Client: The target is a DUF86 domain-containing protein from the Bacteroidota/Chlorobiota group.

Target sequence: MGKTVRFFLEHMLDQTGYLIEASRGMTKADFLADRTLRLAFERSLEIIGEAVAKIDDDFKAAHPDIPWRKMRGMRNVVAHVYWEVDHDILWHVVQHDVPVLHEQLKAVLASL

Starting antibody Fv: VH: EVQLVESGGGLVQPGGSLRLSCAASGYTSDDLVNNWVRQAPGKGLEWMGWILFFNESEIYADSVKGRFTFSLDTSKSTAYLQMNSLRAEDTAVYYCARKEKYTHTAYWGQGTLVTVSS VL: DIQMTQSPSSLSASVGDRVTITCKASQNTSKSLAWYQQKPGKAPKALIYSAKKLYSGVPYRFSGSGSGTDFTLTISSLQPEDFATYYCQQGLSSPWTFGQGTKVEIK

A model of the two together, with the target as the first chain:
């Protein structure tokens, strides 16, 4: 039983939506003080990257306006096994890159 | 073993342009960020900004914003620094420094000298 | 922007001495503080990240401490190869500013 492209896109949209909502009104100081929330943010970025890996290449080729490689790479921010994630970079990605991705995902899903 | 090599430094007149390269000795997809750092003769280290490998997101220090542009060729593990409207105060040794995502290893190139002088 | 101020600007010490260099941030940097060593004519070498964690291959005579605004690099027993300039750098918030440096000279 295979999962559809829509399934993976909806998972990604759910994660970007979570990141936007959970960071709403948050200061960087709040973010740095809340380790549990930082771990949740890290997991959300991993899920996005893993979901992109499951989308077939033909679909990606048909949607060149979506930065598939950049989305696949979001997990790279969190791929530290033994040390703290670079929290400045994580914060930048959540504040500046995630909202753009969220709108791109909404547009693709609307066109299906 | 990854080693970084900066190149493209030299003598340039004020107002001129120069493009620096920072190449890794081996191919790697594990780099997280490429930092550019410069050091004027007899002075300390100055962080100039970074570019992320995975999405090419960039941040610049105010001293270079608008004049300098970072870019990547991820297929060659190479970072580029385009410098425009150069000034005498841009005279420095230019380093690249990277952070590897799995080991939190920071590694530096040996630097390339840029001299801005008439 | 977070300003980083090192003390002292320079010092002279003998082989075997305990050397302490301080770094003060204008704002709380949590543990996001690194230390670098630079010998004349050479590229900087990373010593410490996250205020107190040593990079691989760094001798155990180097140690870091502190959090927030006040940080310390300590060399427990100075060796001839430790003659260098030392820099701190905060990594909490861009711009990732460096301290002005501390030159360590061997008597």
């Amino acid at each position: 039983m295979g999962k559809t492209v829509r399934f993976f896109l909806e998972h990604m949209l759910d994660q970007t939506g979570y990141l936007i909502e959970a960071s709403r009104g948050m200061t960087k100081a709040d973010f740095l003080a809340d380790r549990t929330l930082r771990l949740a943010f890290e997991r959300s970025l991993e899920i996005i990257g893993e979901a992109v890996a499951k989308i077939d290449d033909d679909f990606k080729a048909a949607h060149p306006d979506i930065p598939w490689r950049k989305m696949r790479g979001m997990r790279n921010v969190v791929a530290h096994v033994y040390w703290e994630v670079d929290h400045d970079i994580l914060w930048h990605v959540v504040q500046h890159d995630v909202p753009v991705l969220h709108e791109q995902l909404k547009a693709v899903l609307a066109s299906l | 073993e990854v080693q970084l090599v900066e190149s493209g430094g030299g003598l340039v007149q004020p107002g001129g342009s120069l493009r620096l390269s920072c190449a890794a000795s081996g191919y790697t997809s594990d780099d997280l960020v490429n930092n550019w750092v410069r050091q004027a003769p007899g002075k300390g280290l100055e962080w100039m900004g970074w570019i992320l490998f995975f999405n090419e997101s960039e941040i610049y220090a105010d001293s270079v914003k608008g004049r300098f542009t970072f870019s990547l060729d991820t297929s060659k593990s190479t970072a580029y620094l385009q410098m425009n409207s150069l000034r005498a105060e841009d005279t420095a040794v230019y380093y690249c420094a990277r952070k590897e995502k799995y080991t939190h290893t920071a590694y530096w190139g040996q630097g390339t000298l840029v001299t801005v002088s008439s | 922007d977070i300003q980083m101020t090192q003390s002292p600007s320079s010092l002279s010490a003998s082989v075997g001495d305990r050397v302490t260099i301080t770094c003060k941030a204008s704002q709380n940097t949590s543990k996001s503080l690194a230390w670098y060593q630079q010998k004349p004519g050479k590229a900087p070498k990373a010593l410490i990240y996250s205020a107190k964690k040593l990079y691989s291959g760094v001798p155990y005579r180097f140690s870091g401490s502190g959090s927030g605004t006040d940080f310390t690099l300590t060399i427990s027993s100075l060796q001839p190869e430790d003659f260098a300039t030392y820099y701190c750098q905060q990594g909490l918030s861009s711009p990732w500013t460096f301290g002005q440096g501390t030159k360590v000279e061997i008597k």

Consultant: Every structure and effect here comes from a model's assessment of the predicted interface, not from measurement.

Client: Numbering each chain sequentially, what does heavy N55S in CDR-H2 do?

Consultant: It gives a predicted gain and becomes the template. Heavy N55 lies against target K70, makes a backbone hydrogen bond to it, and also hydrogen-bonds to target D97. Serine keeps only the D97 bond, and CDR-H3 loses contacts with target A79 and H80. A small polar side chain seems sufficient, though the contacts don't explain the improvement.

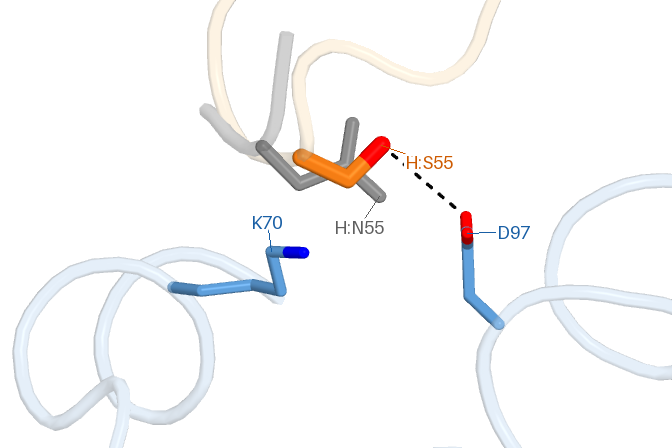
Heavy N55S beside target K70 and D97, with the old side chain gray, the new one orange and target residues blue. Throughout, dashed lines are the polar contacts of just the one model drawn; the text follows the consensus of the predictions, so the two can differ.

Client: What about light S50L in CDR-L2 with light S93D in CDR-L3?

Consultant: This variant is predicted to bind better, so both swaps join the template. Light S93 only grazes target K28, whereas aspartate forms a salt bridge with it, despite sitting near the similarly charged target D88. At light 50, a hydrogen bond to target E84 gives way to leucine packing. Heavy Y102 loses contacts with target H80 and W83. The salt bridge plausibly helps, but neither swap is tested alone.

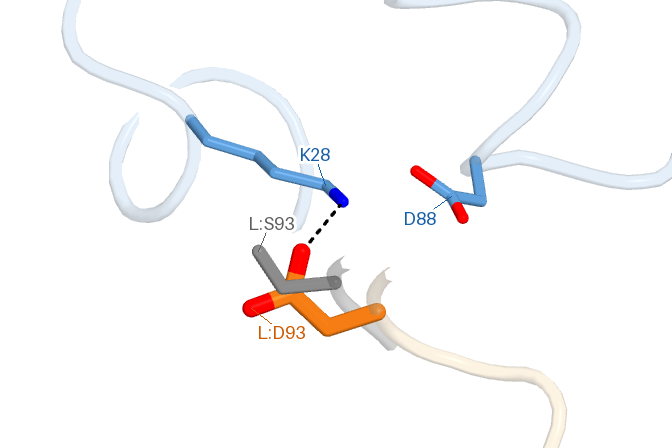
Light S93D with target K28 and D88.

Client: And heavy E56Y in CDR-H2 with heavy K101D in CDR-H3?

Consultant: The pair underperforms in silico, and the template stands. Heavy E56 rests against target K70, while tyrosine merely brushes target R69. Heavy 101 trades its contact with target H80 for packing and a hydrogen bond at target N76, and heavy T74 meets target R69. Removing an acid beside a lysine may be the cost, though either swap could be responsible.

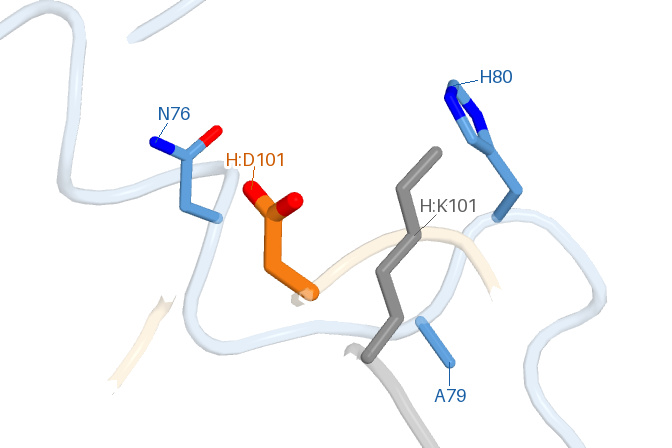
Heavy K101D with target N76, A79 and H80.

Client: How do heavy L32F, L52V and Y102D fare together with light L50V?

Consultant: They are predicted to weaken binding and are dropped. Heavy L32, in CDR-H1, nestles against target N76, V77 and I89, but phenylalanine only skims target H80. Valine at heavy 52 still reaches target I89, while heavy D102 loses target W83 and light V50 scarcely reaches target E84. Heavy F54 also loses target M74 and V93, and heavy S55 its bond to target D97. Despite some new contacts elsewhere, looser packing is a likely cause, with no single swap to blame.

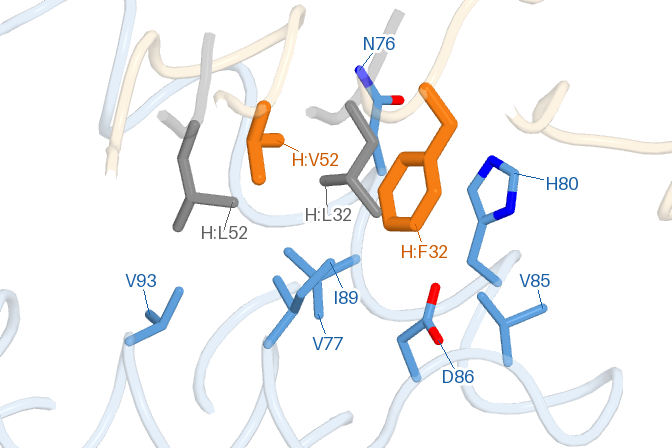
Heavy L32F and L52V among target residues including N76, V77, H80 and I89.

Client: What happens with heavy L32Q and E56W plus light L92F and W96G?

Consultant: A large predicted loss, so the template is unchanged. The model cannot place this variant reliably, leaving only the old contacts to reason from. In CDR-L3, light W96 covers target D86, D88 and I89 and hydrogen-bonds to D88, and glycine removes that whole side chain. Heavy L32Q makes a hydrophobic contact polar, while the other swaps put rings beside target K70 and target L32. Any of these could contribute.

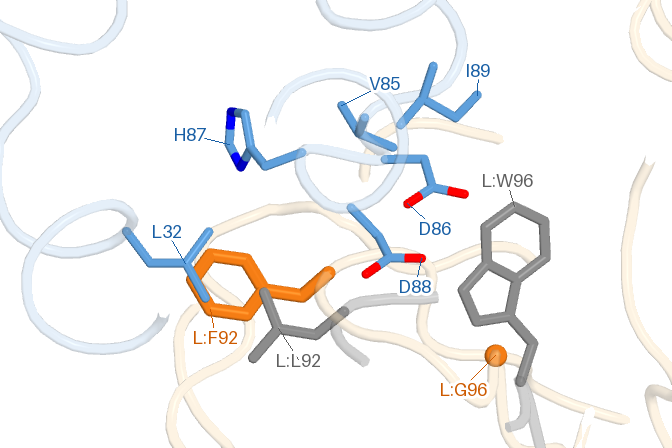
Light L92F and W96G with target L32 and the target stretch from V85 to I89.

Client: Suppose the swaps are heavy V33Y in CDR-H1 and heavy W50Y in CDR-H2?

Consultant: That variant is predicted to bind far worse and is set aside. Locally it looks reasonable: heavy 33 still touches target I89, and heavy 50 stays against target H92, adding a hydrogen bond. But the binder shifts. CDR-H3 gains contacts with target W83 and E84, while light L50 leaves E84 and light D93 loses its salt bridge to target K28. The altered shapes may no longer let both chains seat as before.

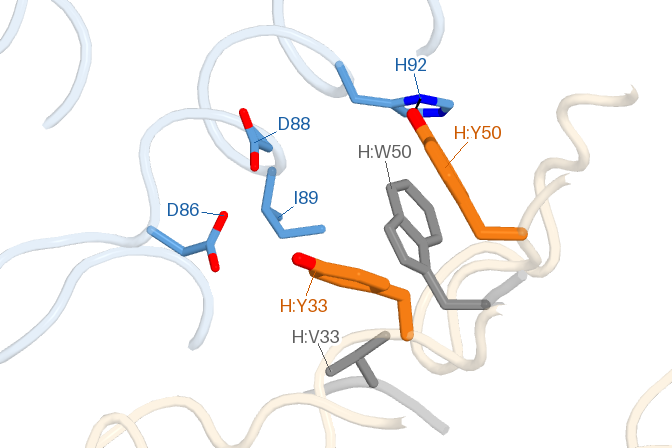
Heavy V33Y and W50Y with target D86, D88, I89 and H92.

Client: What does heavy F54Y in CDR-H2 do alone?

Consultant: It is predicted to be damaging, so phenylalanine stays. Heavy F54 sits on a nonpolar patch formed by target G73, M74, V77 and V93. Tyrosine retains all of that, reaches target K70 and hydrogen-bonds to target D97, so the contacts alone don't explain the loss. Perhaps stripping water from the hydroxyl costs more than the new bond returns.

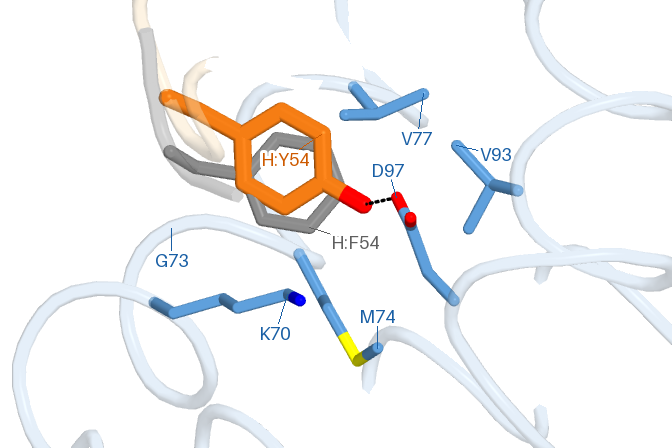
Heavy F54Y with target K70, G73, M74, V77, V93 and D97.

Client: And heavy F54H with heavy S57R, in the same loop?

Consultant: The result is a predicted loss, and neither is kept. Histidine hydrogen-bonds to the backbone of target K70 but gives up target V93. Heavy S57 touches target H92 and hydrogen-bonds to target D97, whereas arginine lies against target H96 and forms a salt bridge with D97. A more polar ring may suit the patch poorly, as with tyrosine, but the arginine's effect can't be separated out.

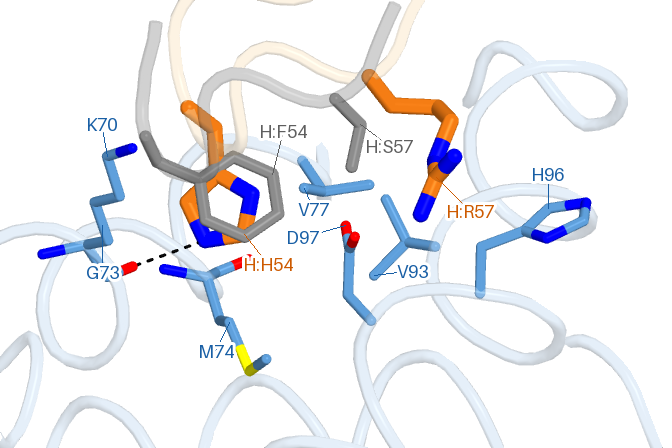
Heavy F54H and S57R among target residues including K70, M74, V93, H96 and D97.

Client: How about heavy F54K with heavy S57A?

Consultant: This variant badly underperforms in silico and is discarded. It has no trustworthy bound arrangement, so the new contacts are unknown. Presumably a charged lysine is a poor match for the patch around target M74 and V77, and alanine lacks the hydroxyl that can bond to target D97.

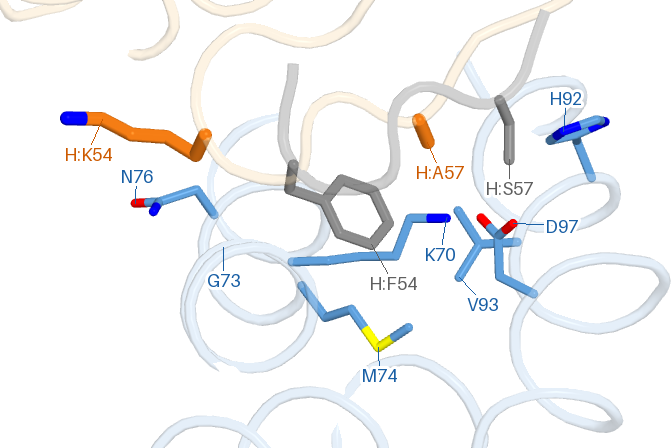
Heavy F54K and S57A among target residues including G73, M74, H92 and D97.

Client: What comes of heavy L52R in CDR-H2 with light W96M?

Consultant: They are predicted to weaken binding greatly, and the template holds. Both original residues touch target I89, and the variant yields no dependable placement. Arginine would bring charge to a hydrophobic contact, while methionine lacks tryptophan's broad ring and its hydrogen-bond donor for target D88. Either change, or both, may matter.

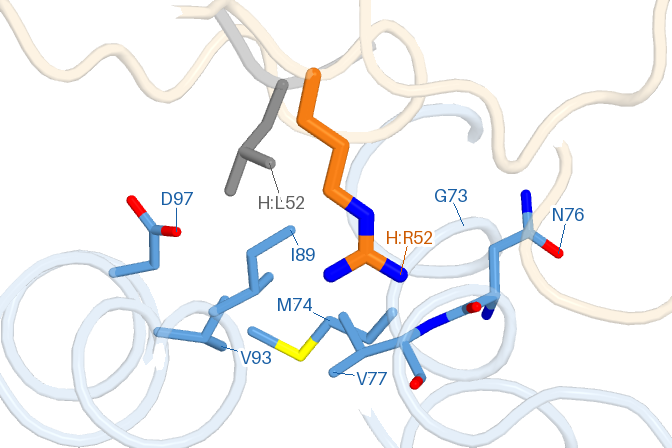
Heavy L52R, with the variant overlaid on the template's pose, near target residues including V77, I89 and V93.

Client: And heavy Y102D by itself, in CDR-H3?

Consultant: It is predicted to be tolerated, with essentially no change, and the template keeps tyrosine. Heavy Y102 leans on target W83, while aspartate makes only glancing contact with target H80 and W83. The ring appears dispensable, which suggests that the earlier loss involving Y102D owed more to the accompanying swaps.

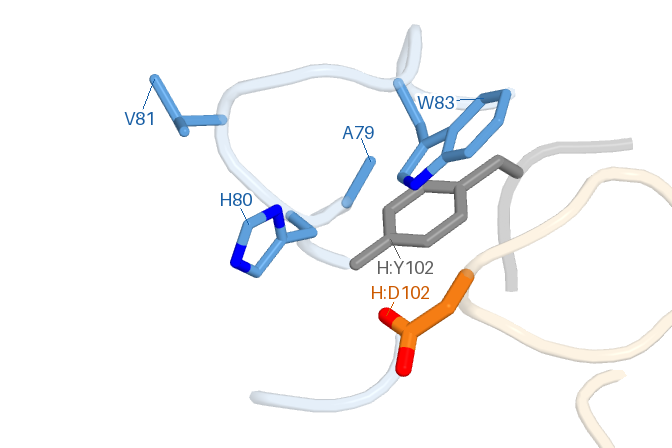
Heavy Y102D with target A79, H80, V81 and W83.

Client: What about heavy L52Y with light L92I?

Consultant: That combination is predicted to be severely damaging and is not carried forward. The model finds no convincing way to seat it. In the template, heavy L52 contacts target I89, while light L92 touches target L32 and makes a backbone hydrogen bond to target K28. Tyrosine might crowd the area around I89, and isoleucine is the milder change, but this variant cannot separate them.

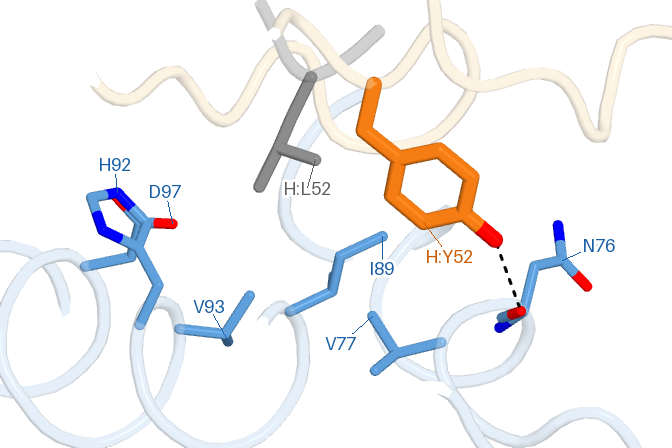
Heavy L52Y among target residues including V77, I89, H92 and V93.

Client: How does heavy D30P in CDR-H1 fare with heavy W50I?

Consultant: Together they bring a large predicted loss, and both are left out. No reliable complex emerges. Heavy W50 lies against target H92, and isoleucine cannot offer the same flat aromatic face. Heavy D30 has no persistent target contact, but proline could reshape its loop, so the cause remains uncertain.

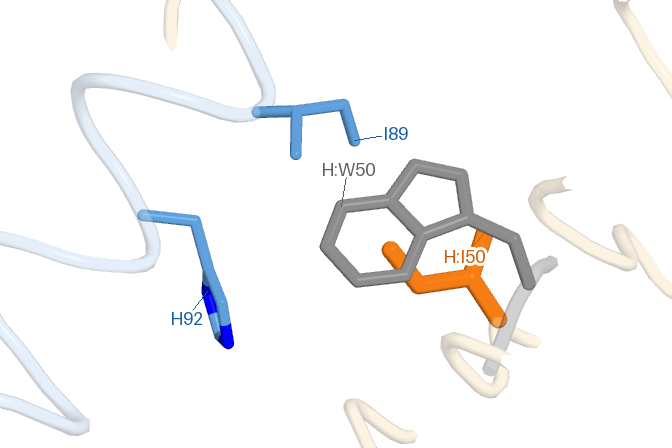
Heavy W50I with target I89 and H92.

Client: And light G91A with light L92I, both in CDR-L3?

Consultant: This variant outperforms the template in silico and replaces it. Alanine, like glycine, only grazes target D86 and D88. Isoleucine preserves the backbone bond to target K28 and the contact with target L32. The differences appear across the interface, where heavy S55 meets target K70, heavy Y102 meets target H80, and heavy H104 hydrogen-bonds to target E84. A subtle reseating may explain the gain. Since L92I is accommodated here, heavy L52Y looks the likelier cause of their earlier joint loss.

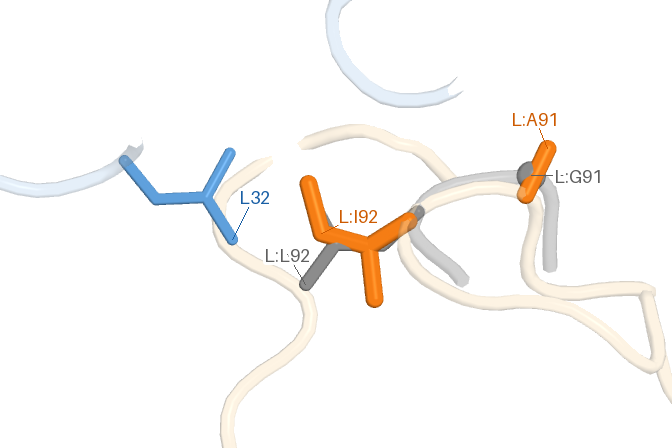
Light G91A and L92I with target L32.

Client: What do heavy Y27F, F53T and Y102D do together with light A91S?

Consultant: They are predicted to strengthen binding, and all enter the template. Heavy 27 in CDR-H1 and heavy 53 in CDR-H2 make no lasting target contact before or after. Heavy 102 stays against target H80, and light 91 still just brushes target D86 and D88. Heavy L32 picks up target I89, while heavy F54 loses target V93 and heavy H104 its bond to target E84. These contacts don't account for the gain. Loop shape might, but no single swap can be credited.

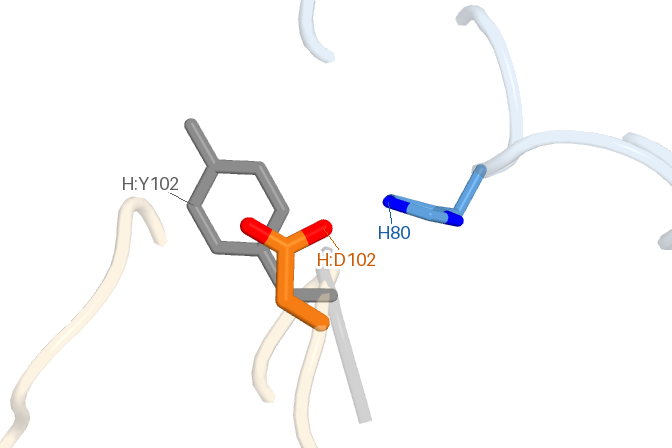
Heavy Y102D with target H80.

Client: Which design comes out best overall?

Consultant: That last variant, which is predicted to bind far better than the start. It carries heavy Y27F, F53T, N55S and Y102D, with light S50L, G91S, L92I and S93D.

Its sequence: VH: EVQLVESGGGLVQPGGSLRLSCAASGFTSDDLVNNWVRQAPGKGLEWMGWILTFSESEIYADSVKGRFTFSLDTSKSTAYLQMNSLRAEDTAVYYCARKEKDTHTAYWGQGTLVTVSS VL: DIQMTQSPSSLSASVGDRVTITCKASQNTSKSLAWYQQKPGKAPKALIYLAKKLYSGVPYRFSGSGSGTDFTLTISSLQPEDFATYYCQQSIDSPWTFGQGTKVEIK

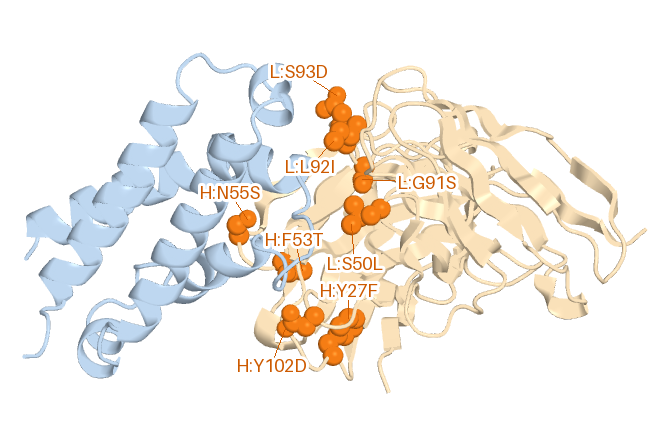
The whole final complex, with the target pale blue, the binder pale orange and side chains that differ from the start as orange spheres.

Client: So what does this target want from a binder?

Consultant: The predictions favor a hydrophobic cluster around target I89, supplied by aliphatic heavy L32, V33 and L52 and by light W96. They also favor tryptophan at heavy 50 against target H92, and phenylalanine at heavy 54 on target G73, M74 and V77. Around that core, serines at heavy 55 and 57 bond to target D97, light S94 and W96 bond to target D88, acidic light D93 pairs with target K28, and aliphatic light I92 covers target L32. Heavy 102 accepts tyrosine or aspartate, and light 91 accepts small residues.

They argue against polarity at heavy 54 and, less certainly because those swaps come in groups, against charge or extra bulk around target I89 and against replacing either interface tryptophan. An added hydrogen bond or salt bridge is no assurance of a predicted gain, so preserving the nonpolar core comes first.